# A nanobody against a Burkholderiales ferritin family protein

The surface covered by this nanobody was a stretch of helices and a neighbouring loop on a ferritin family protein from Burkholderiales, with hydrophobic, acidic and basic side chains lying close together. All structures and binding outcomes described here were computed, and none was measured.

Target sequence: MFQGFAARRQFRDLSEAEVLALAISSEEDDARIYASYAEQLRGPYPATAKMFDEMAGEEDGHRQLLIDRFKKRFGQVIPLIRREHVAGYYSRRPTWL

Starting nanobody: QVQLQESGGGLVQPGGSLRLSCTASESISNIVYLGWYRQISGKERELVARIFIKIGFADYSDSVKGRFTITRDNTKNTVYLQMNSLKRGDTAVYYCNALSISPTSLEDIWGQGTQVTVSS

Folding the sequences together gives this model.
Amino acid sequence: MFQGFAARRQFRDLSEAEVLALAISSEEDDARIYASYAEQLRGPYPATAKMFDEMAGEEDGHRQLLIDRFKKRFGQVIPLIRREHVAGYYSRRPTWL
Amino acid sequence: QVQLQESGGGLVQPGGSLRLSCTASESISNIVYLGWYRQISGKERELVARIFIKIGFADYSDSVKGRFTITRDNTKNTVYLQMNSLKRGDTAVYYCNALSISPTSLEDIWGQGTQVTVSS
């Protein structure tokens, strides 16, 4: 049985390093989501697409700041943990966007 | 810089309840996590509860699980700690804490602390 489906991590069980790694991957995921929204909207709604391009850039900047802090506090190896594999995560993507 | 303002501490009997609040001076959309630590006299500061703002995870120390609940009100930039079934061992200074993001820096932000005393 795959551990990711049946054995999601509990947030309370994450180490300090894992919490920061989760914050890093969450910024990466949001940057990708906003970039995808911008691509979908670029034709019909260019002003809205530009807004999402800017949000994607902002999230990528946040990601880099968190990476820098991780390396300063914990070292170069960042745990591979993502928010969808943590119990209680609930995605709220627009259905028509 | 984000500032945190706490309220709601006080004196309560064992078994009683209190509700702490913590309001951020800016939108909490730029906060990685926001929560509560406490310092029991003679001990190191310990996590009580926190919420990871972008994804809504709530995490609790084992000593308070089932008794304390952290919630948020995004429209007021506020988190609340509902403390039920209080025990003498919950007596501590409770600090609101945030990890805040600005375009150029990460900041560990702490409130001034509020005393919670459980005594009869």
């Amino acid at each position: 049985m795959f551990q990711g489906f049946a054995a999601r991590r509990q947030f309370r069980d994450l180490s300090e390093a894992e919490v920061l790694a989760l914050a890093i991957s969450s910024e990466e995921d949001d940057a990708r989501i906003y970039a995808s929204y911008a691509e979908q909207l670029r034709g019909p709604y260019p002003a809205t697409a530009k807004m999402f391009d800017e949000m994607a850039g902002e999230e990528d900047g946040h990601r880099q700041l968190l990476i820098d802090r991780f390396k300063k506090r914990f070292g170069q190896v960042i745990p591979l943990i993502r928010r969808e594999h943590v119990a209680g995560y609930y995605s709220r993507r627009p259905t028509w966007l | 810089q984000v500032q945190l303002q706490e309220s709601g501490g006080g004196l309560v009997q064992p078994g009683g309840s209190l509700r702490l609040s913590c309001t951020a001076s800016e939108s909490i959309s730029n906060i990685v996590y926001l929560g509560w630590y406490r310092q029991i006299s003679g001990k190191e500061r310990e996590l009580v509860a926190r919420i990871f703002i972008k994804i809504g995870f709530a995490d609790y120390s084992d000593s308070v699980k089932g008794r304390f609940t952290i919630t948020r009100d995004n429209t007021k930039n506020t988190v609340y700690l509902q403390m039920n079934s209080l025990k003498r061992g919950d007596t501590a200074v409770y600090y609101c804490n945030a990890l805040s993001i600005s375009p150029t820096s990460l900041e560990d932000i702490w409130g001034q602390g509020t005393q919670v005393t459980v005594s009869s």

Residues are numbered sequentially along each chain, without an antibody numbering scheme. In the starting model, the binder's CDR2 lay against target F11, L22, A23 and the loop from V86 to Y89, and reached the acidic E27, D30 and E59. Its CDR3 covered target H62, L65, L66 and R69. A script chose the mutations, all in the binder. Each mutant was compared with the parent, meaning the best design up to that point.

## S102G and L106V

The complex bearing S102G and L106V, both in CDR3, was predicted to be far tighter than the starting one. V106 kept the leucine's packing against target L65, L66 and R69 and added a backbone hydrogen bond to R69. Binder S102 had grazed target H62 and L65, whereas G102 grazed only L65, and binder I101 gained packing on target L66. Smaller residues may have let the loop settle closer, though neither mutation could be credited alone. Both were carried forward.

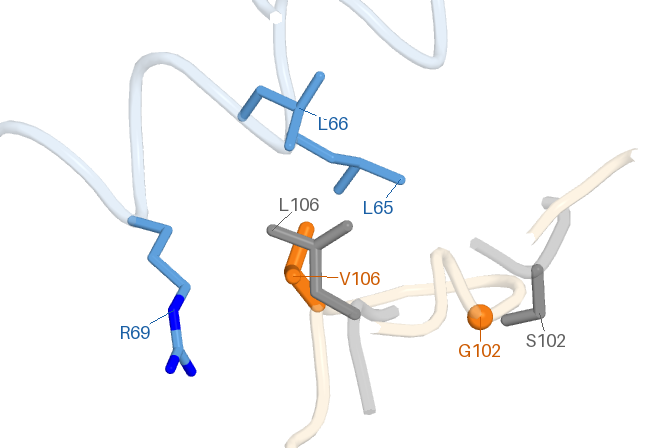
L106V and S102G beside target L65, L66 and R69, with old side chains in gray, new ones in orange and target residues in blue. The close-ups each come from a single predicted structure, whose polar contacts are dashed; some don't hold up in repeat predictions, and the text doesn't count them.

## V32A

V32A, in CDR1, destabilized the modelled complex and was not kept. The valine had lightly touched target A23 and L66, and the alanine reached only A23. Elsewhere, binder I55 gained packing on target Y89, and binder D59 on target R12. These small shifts did not explain the loss.

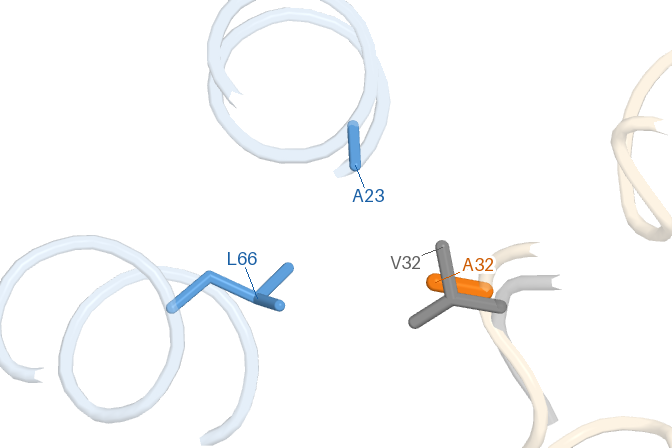
V32A with target A23 and L66.

## F57M and E107W

The predicted effect of F57M with E107W was a reduction in binding. In CDR2, M57 packed on the same target residues as the phenylalanine: F11, V86, G88 and Y89. In CDR3, E107 had brushed target R69, while W107 found no stable contact. Binder V32 and K54 gained packing on target L66 and D30, respectively. Losing a rigid ring or an acid near the arginine could each have mattered, and the parent stayed.

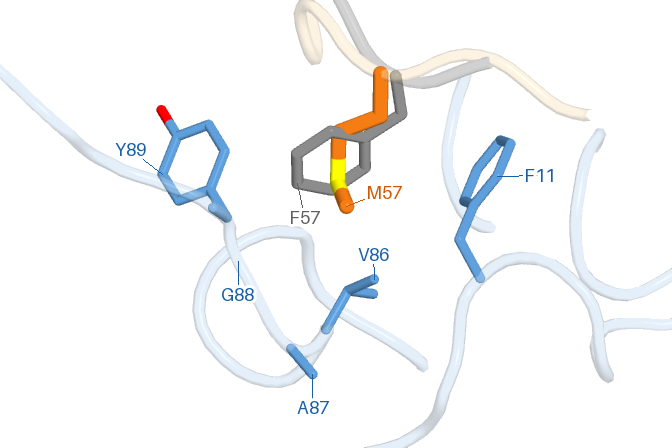
F57M with target F11, V86, A87, G88 and Y89.

## P103V and S105L

With P103V and S105L, the complex was likely looser than the parent's. Both CDR3 positions only skimmed target L65, before and after, so the added hydrophobic bulk bought no packing. A change in loop shape was possible, but the contacts showed no cause.

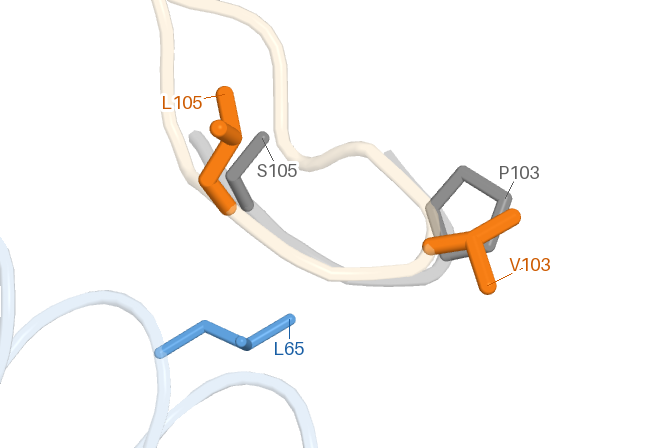
P103V and S105L with target L65.

## K54F

K54F was computed to destabilize the complex. The CDR2 lysine had formed salt bridges with target E27, D30 and E59. The phenylalanine instead packed on target L22, A23 and S26, with a backbone hydrogen bond to R83. Binder I55 gained packing on target V86 and Y89, while binder D59 lost its hold on target F11. The new contacts apparently could not make up for leaving an acidic cluster without its positive partner.

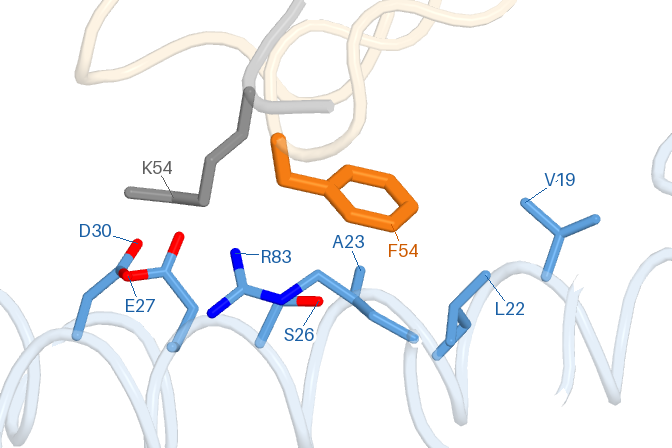
K54F with target V19, L22, A23, S26, E27, D30 and R83.

## F57Y and S105L

Judged against the parent, F57Y with S105L reduced predicted binding. Y57 preserved the packing on target F11, V86, G88 and Y89 and added hydrogen bonds to the backbone of V86 and Y89. L105, like the serine, scarcely reached target L65. S105L had also been in an earlier weaker mutant and may have masked a useful tyrosine, but neither mutation was tested alone.

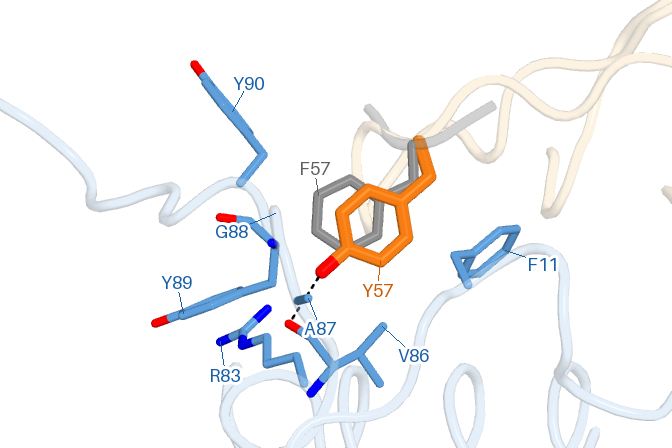
F57Y with target F11, R83, V86, A87, G88, Y89 and Y90.

## I101R

The complex bearing I101R was expected to be far looser than the parent's. The CDR3 isoleucine had packed on target H62 and L66. The arginine kept H62 and formed a salt bridge with target E27, but gave up L66. Hydrophobic packing here seemed worth more than another charge on E27, which binder K54 already served.

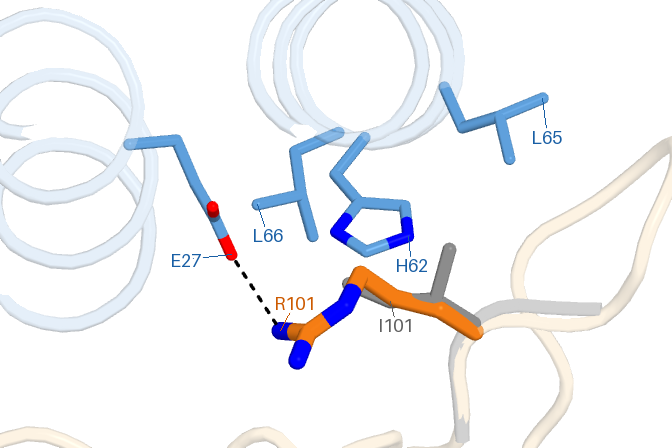
I101R with target E27, H62, L65 and L66.

## S105G

S105G destabilized the predicted complex. Serine and glycine both made only glancing contact with target L65, so the interface offered no explanation. Since the leucine mutants had also fared worse, serine may have helped CDR3 hold its shape.

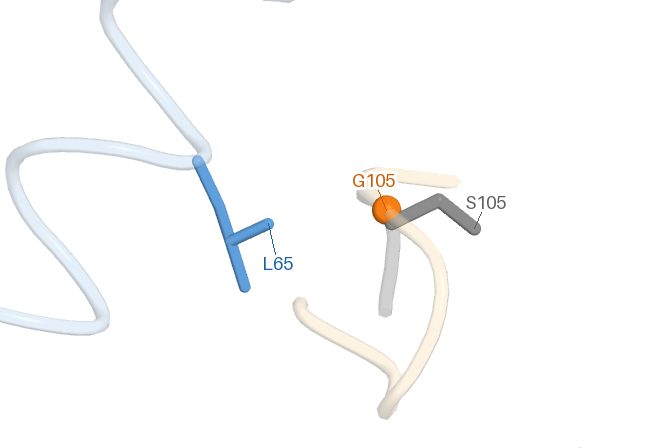
S105G with target L65.

## V106Y

The computed effect of V106Y was a large reduction in binding. The valine had packed on target L65, L66 and R69, with a backbone hydrogen bond to R69. The tyrosine mutant could not be placed reliably on the target, so its contacts were unknown. A site that had accommodated leucine and valine plausibly lacked room for the ring.

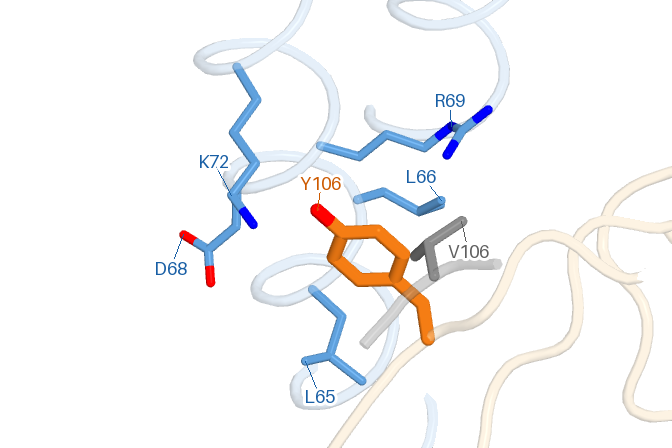
V106Y with target L65, L66, D68, R69 and K72.

## Y33F

With Y33F, in CDR1, the complex was likely tighter than the parent's. The tyrosine had made no lasting contact, whereas the phenylalanine packed on target V19 and A23. Removing the hydroxyl probably let the ring rest on these nonpolar side chains without burying a polar group. Binder K54 also gained packing on target S26 and D30, and binder I55 on target Y89. This mutant became the parent.

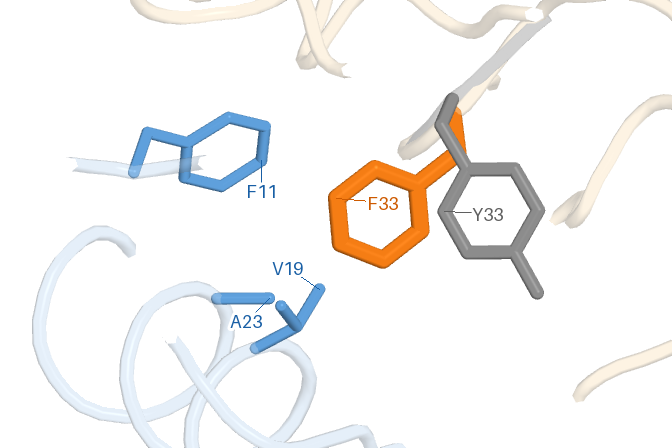
Y33F with target F11, V19 and A23.

## D59W

D59W strongly destabilized the modelled complex. The CDR2 aspartate had packed on target F11. The tryptophan packed on both F11 and R12 and hydrogen bonded to the R12 backbone, while binder K54 lost its packing on target S26. The bulky ring may have displaced CDR2, and it removed a negative charge near the arginine. More contacts at the mutated position did not mean a better interface.

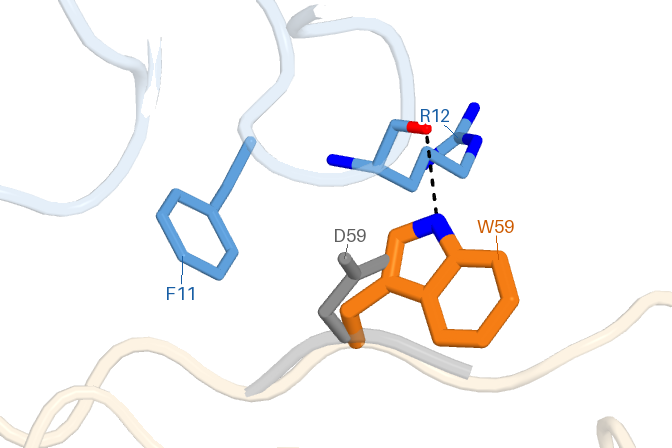
D59W with target F11 and R12.

## D108L

The effect of D108L on predicted binding was a large reduction. The CDR3 aspartate had formed a salt bridge with target R69, which the leucine merely grazed. Farther off, binder F33 lost packing on target A23, and binder K54 on target S26. The charge pair seemed to help seat the whole nanobody.

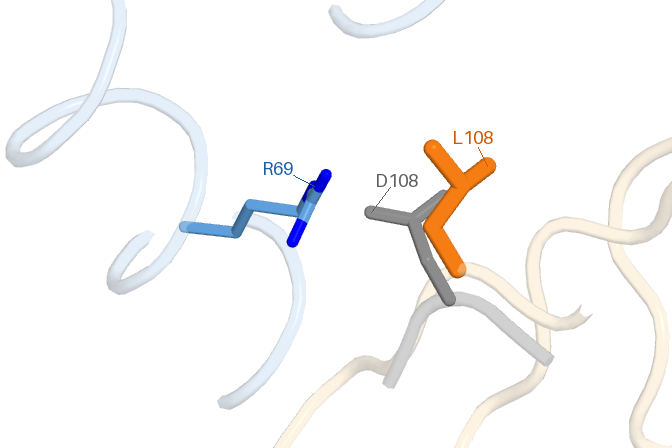
D108L with target R69.

## V32A

The complex bearing V32A, now made alongside F33, was predicted to be tighter than the parent's. The valine's faint contacts with target A23 and L66 disappeared, and binder I101 gained packing on target L65. The same mutation had been unfavorable next to Y33, the only difference between the two parents. Perhaps a smaller neighbour helped only once the ring at position 33 had settled against the target. A32 was carried forward.

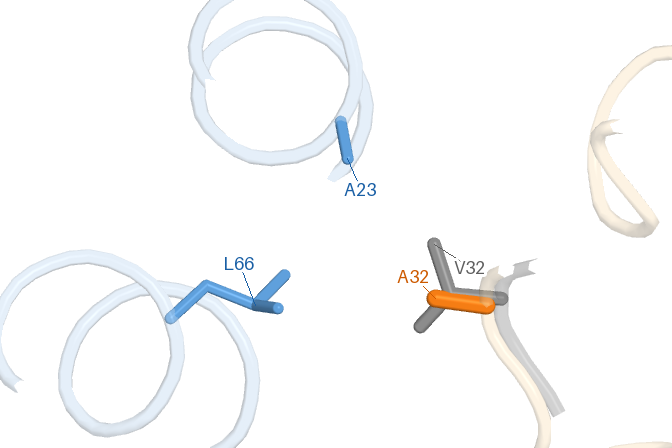
V32A with target A23 and L66.

## L99Y

L99Y, in CDR3, was computed to destabilize the complex. The leucine had lightly touched target L20 and R69. The tyrosine packed on R69 and hydrogen bonded to target R69 and R73, and binder V106 regained a backbone hydrogen bond to R69 that had lapsed in this parent. However, binder D108 lost its salt bridge to R69. As with D108L, breaking that pair was a likely cost, and the new hydrogen bonds did not appear to repay it.

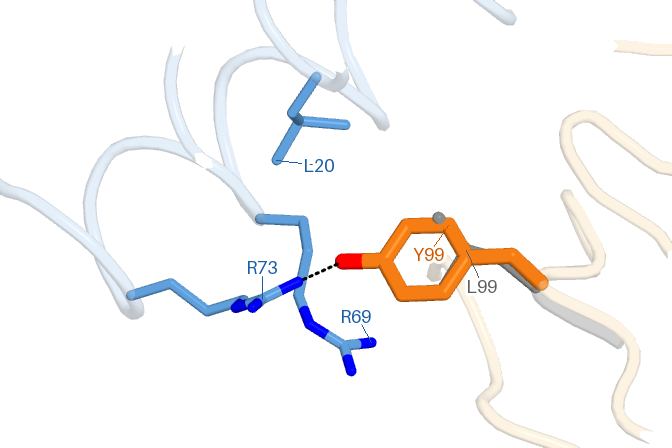
L99Y with target L20, R69 and R73.

## P103A

The predicted effect of P103A was neutral, and the parent was retained. Proline and alanine both just brushed target L65. The proline ring therefore seemed dispensable in this CDR3, although that did not settle whether the earlier valine had been tolerated.

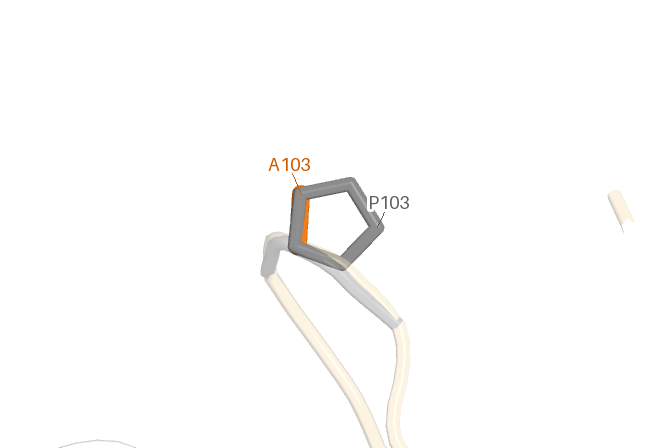
P103A, with no target residue near enough to be drawn.

## F33Y and K54G

With F33Y and K54G, the complex was likely far looser than the parent's. Binder F33 had packed on target V19 and A23. Binder K54 had packed on target S26, E27 and D30 and formed salt bridges with E27, D30 and E59. The mutant had no dependable binding orientation. Restoring the hydroxyl and removing the charge were both plausible costs, given the earlier single mutants, but their shares could not be separated.

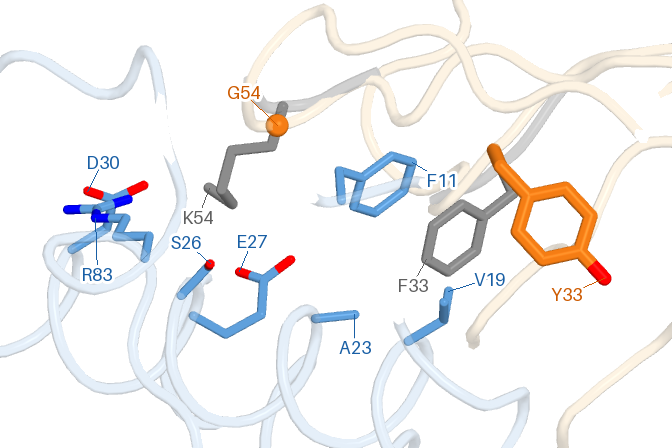
K54G and F33Y, laid onto the parent's pose, with target F11, V19, A23, S26, E27, D30 and R83.

## K54W

K54W greatly destabilized the predicted complex. It removed the lysine that had bridged target E27, D30 and E59, and the model found no convincing placement for the mutant. Like phenylalanine, tryptophan offered no charge to these acids, and its greater bulk may explain the larger loss.

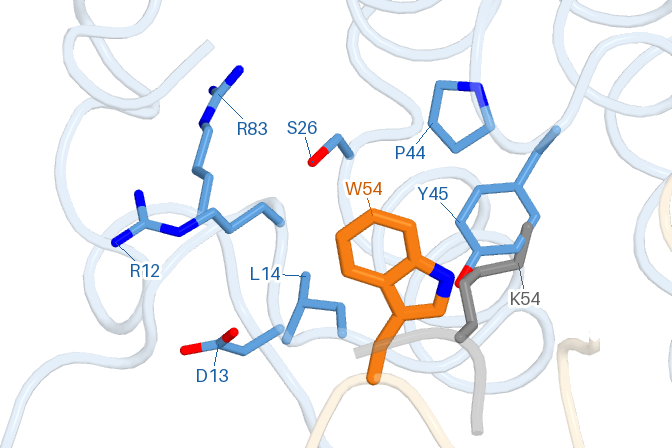
K54W with target R12, D13, L14, S26, P44, Y45 and R83.

## T104M and V106D

Against the parent, T104M with V106D sharply reduced computed binding. In CDR3, T104 had skimmed target L65, and M104 made no persistent contact. D106 abandoned the valine's packing on target L65, L66 and R69 for packing and a salt bridge with target K72. Binder S100 gained a backbone hydrogen bond to target R69, while binder I101 lost target L65. A charge poorly suited to the leucine patch was the likelier cause, though it was not isolated.

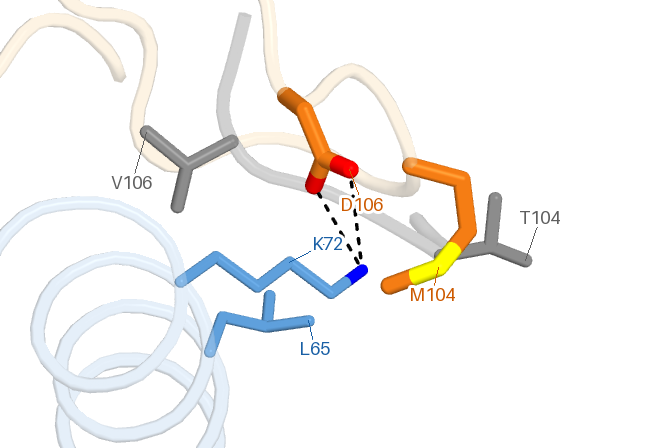
V106D and T104M with target L65 and K72, the parent laid onto the new pose.

## D59N and I101P

The complex bearing D59N and I101P was expected to be far looser than the parent's. Binder D59 had packed on target F11 and R12, and binder I101 on target H62, L65 and L66. No trustworthy pose emerged for the mutant. Asparagine removed a charge, while proline shortened a packing side chain and constrained the CDR3 backbone. Either could have been responsible.

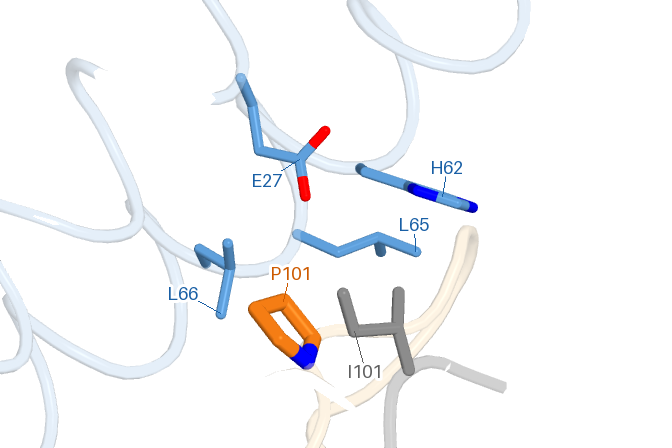
I101P, laid onto the parent's pose, with target E27, H62, L65 and L66.

## The final design and the target's preferences

The best design carried V32A, Y33F, S102G and L106V. It was predicted to bind far better than the starting nanobody, with a confidently modelled interface.

Final nanobody: QVQLQESGGGLVQPGGSLRLSCTASESISNIAFLGWYRQISGKERELVARIFIKIGFADYSDSVKGRFTITRDNTKNTVYLQMNSLKRGDTAVYYCNALSIGPTSVEDIWGQGTQVTVSS

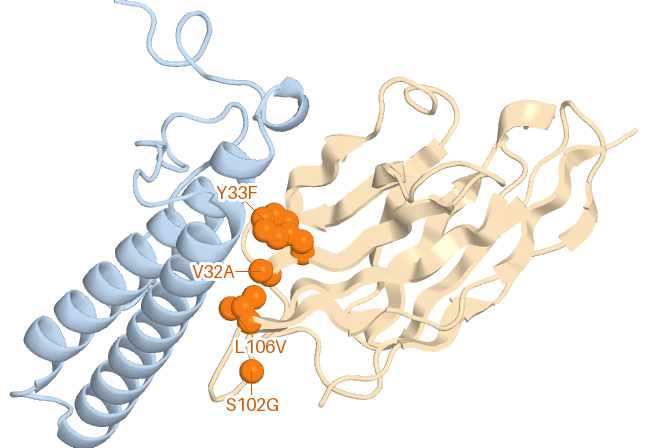
The whole final complex, with the target in pale blue, the binder in pale orange and side chains that differ from the start as orange spheres.

The predictions favored keeping two charged anchors: binder K54 against target E27, D30 and E59, and binder D108 against target R69. They also favored compact aliphatic side chains, binder I101 and V106, over the target's L65 and L66, with G102 accompanying V106. Target V19 and A23 suited a phenylalanine at binder position 33, and only beside it was A32 beneficial.

Around target F11, the final model placed binder F52, F57 and D59, with F57 and I55 reaching the target loop at Y89. Binder R50 paired with target E16. R50, F52 and I55 were never varied, and F57 never alone, so their requirements remained open. Binder S105 was best left in place, while position 103 tolerated alanine.

The predictions disfavored aromatic residues at binder positions 54, 59, 99 and 106, and charges in place of the hydrophobic packing at 101 and probably 106. New hydrogen bonds or salt bridges did not rescue mutants that gave up an existing charged anchor or the packing on the target's leucines.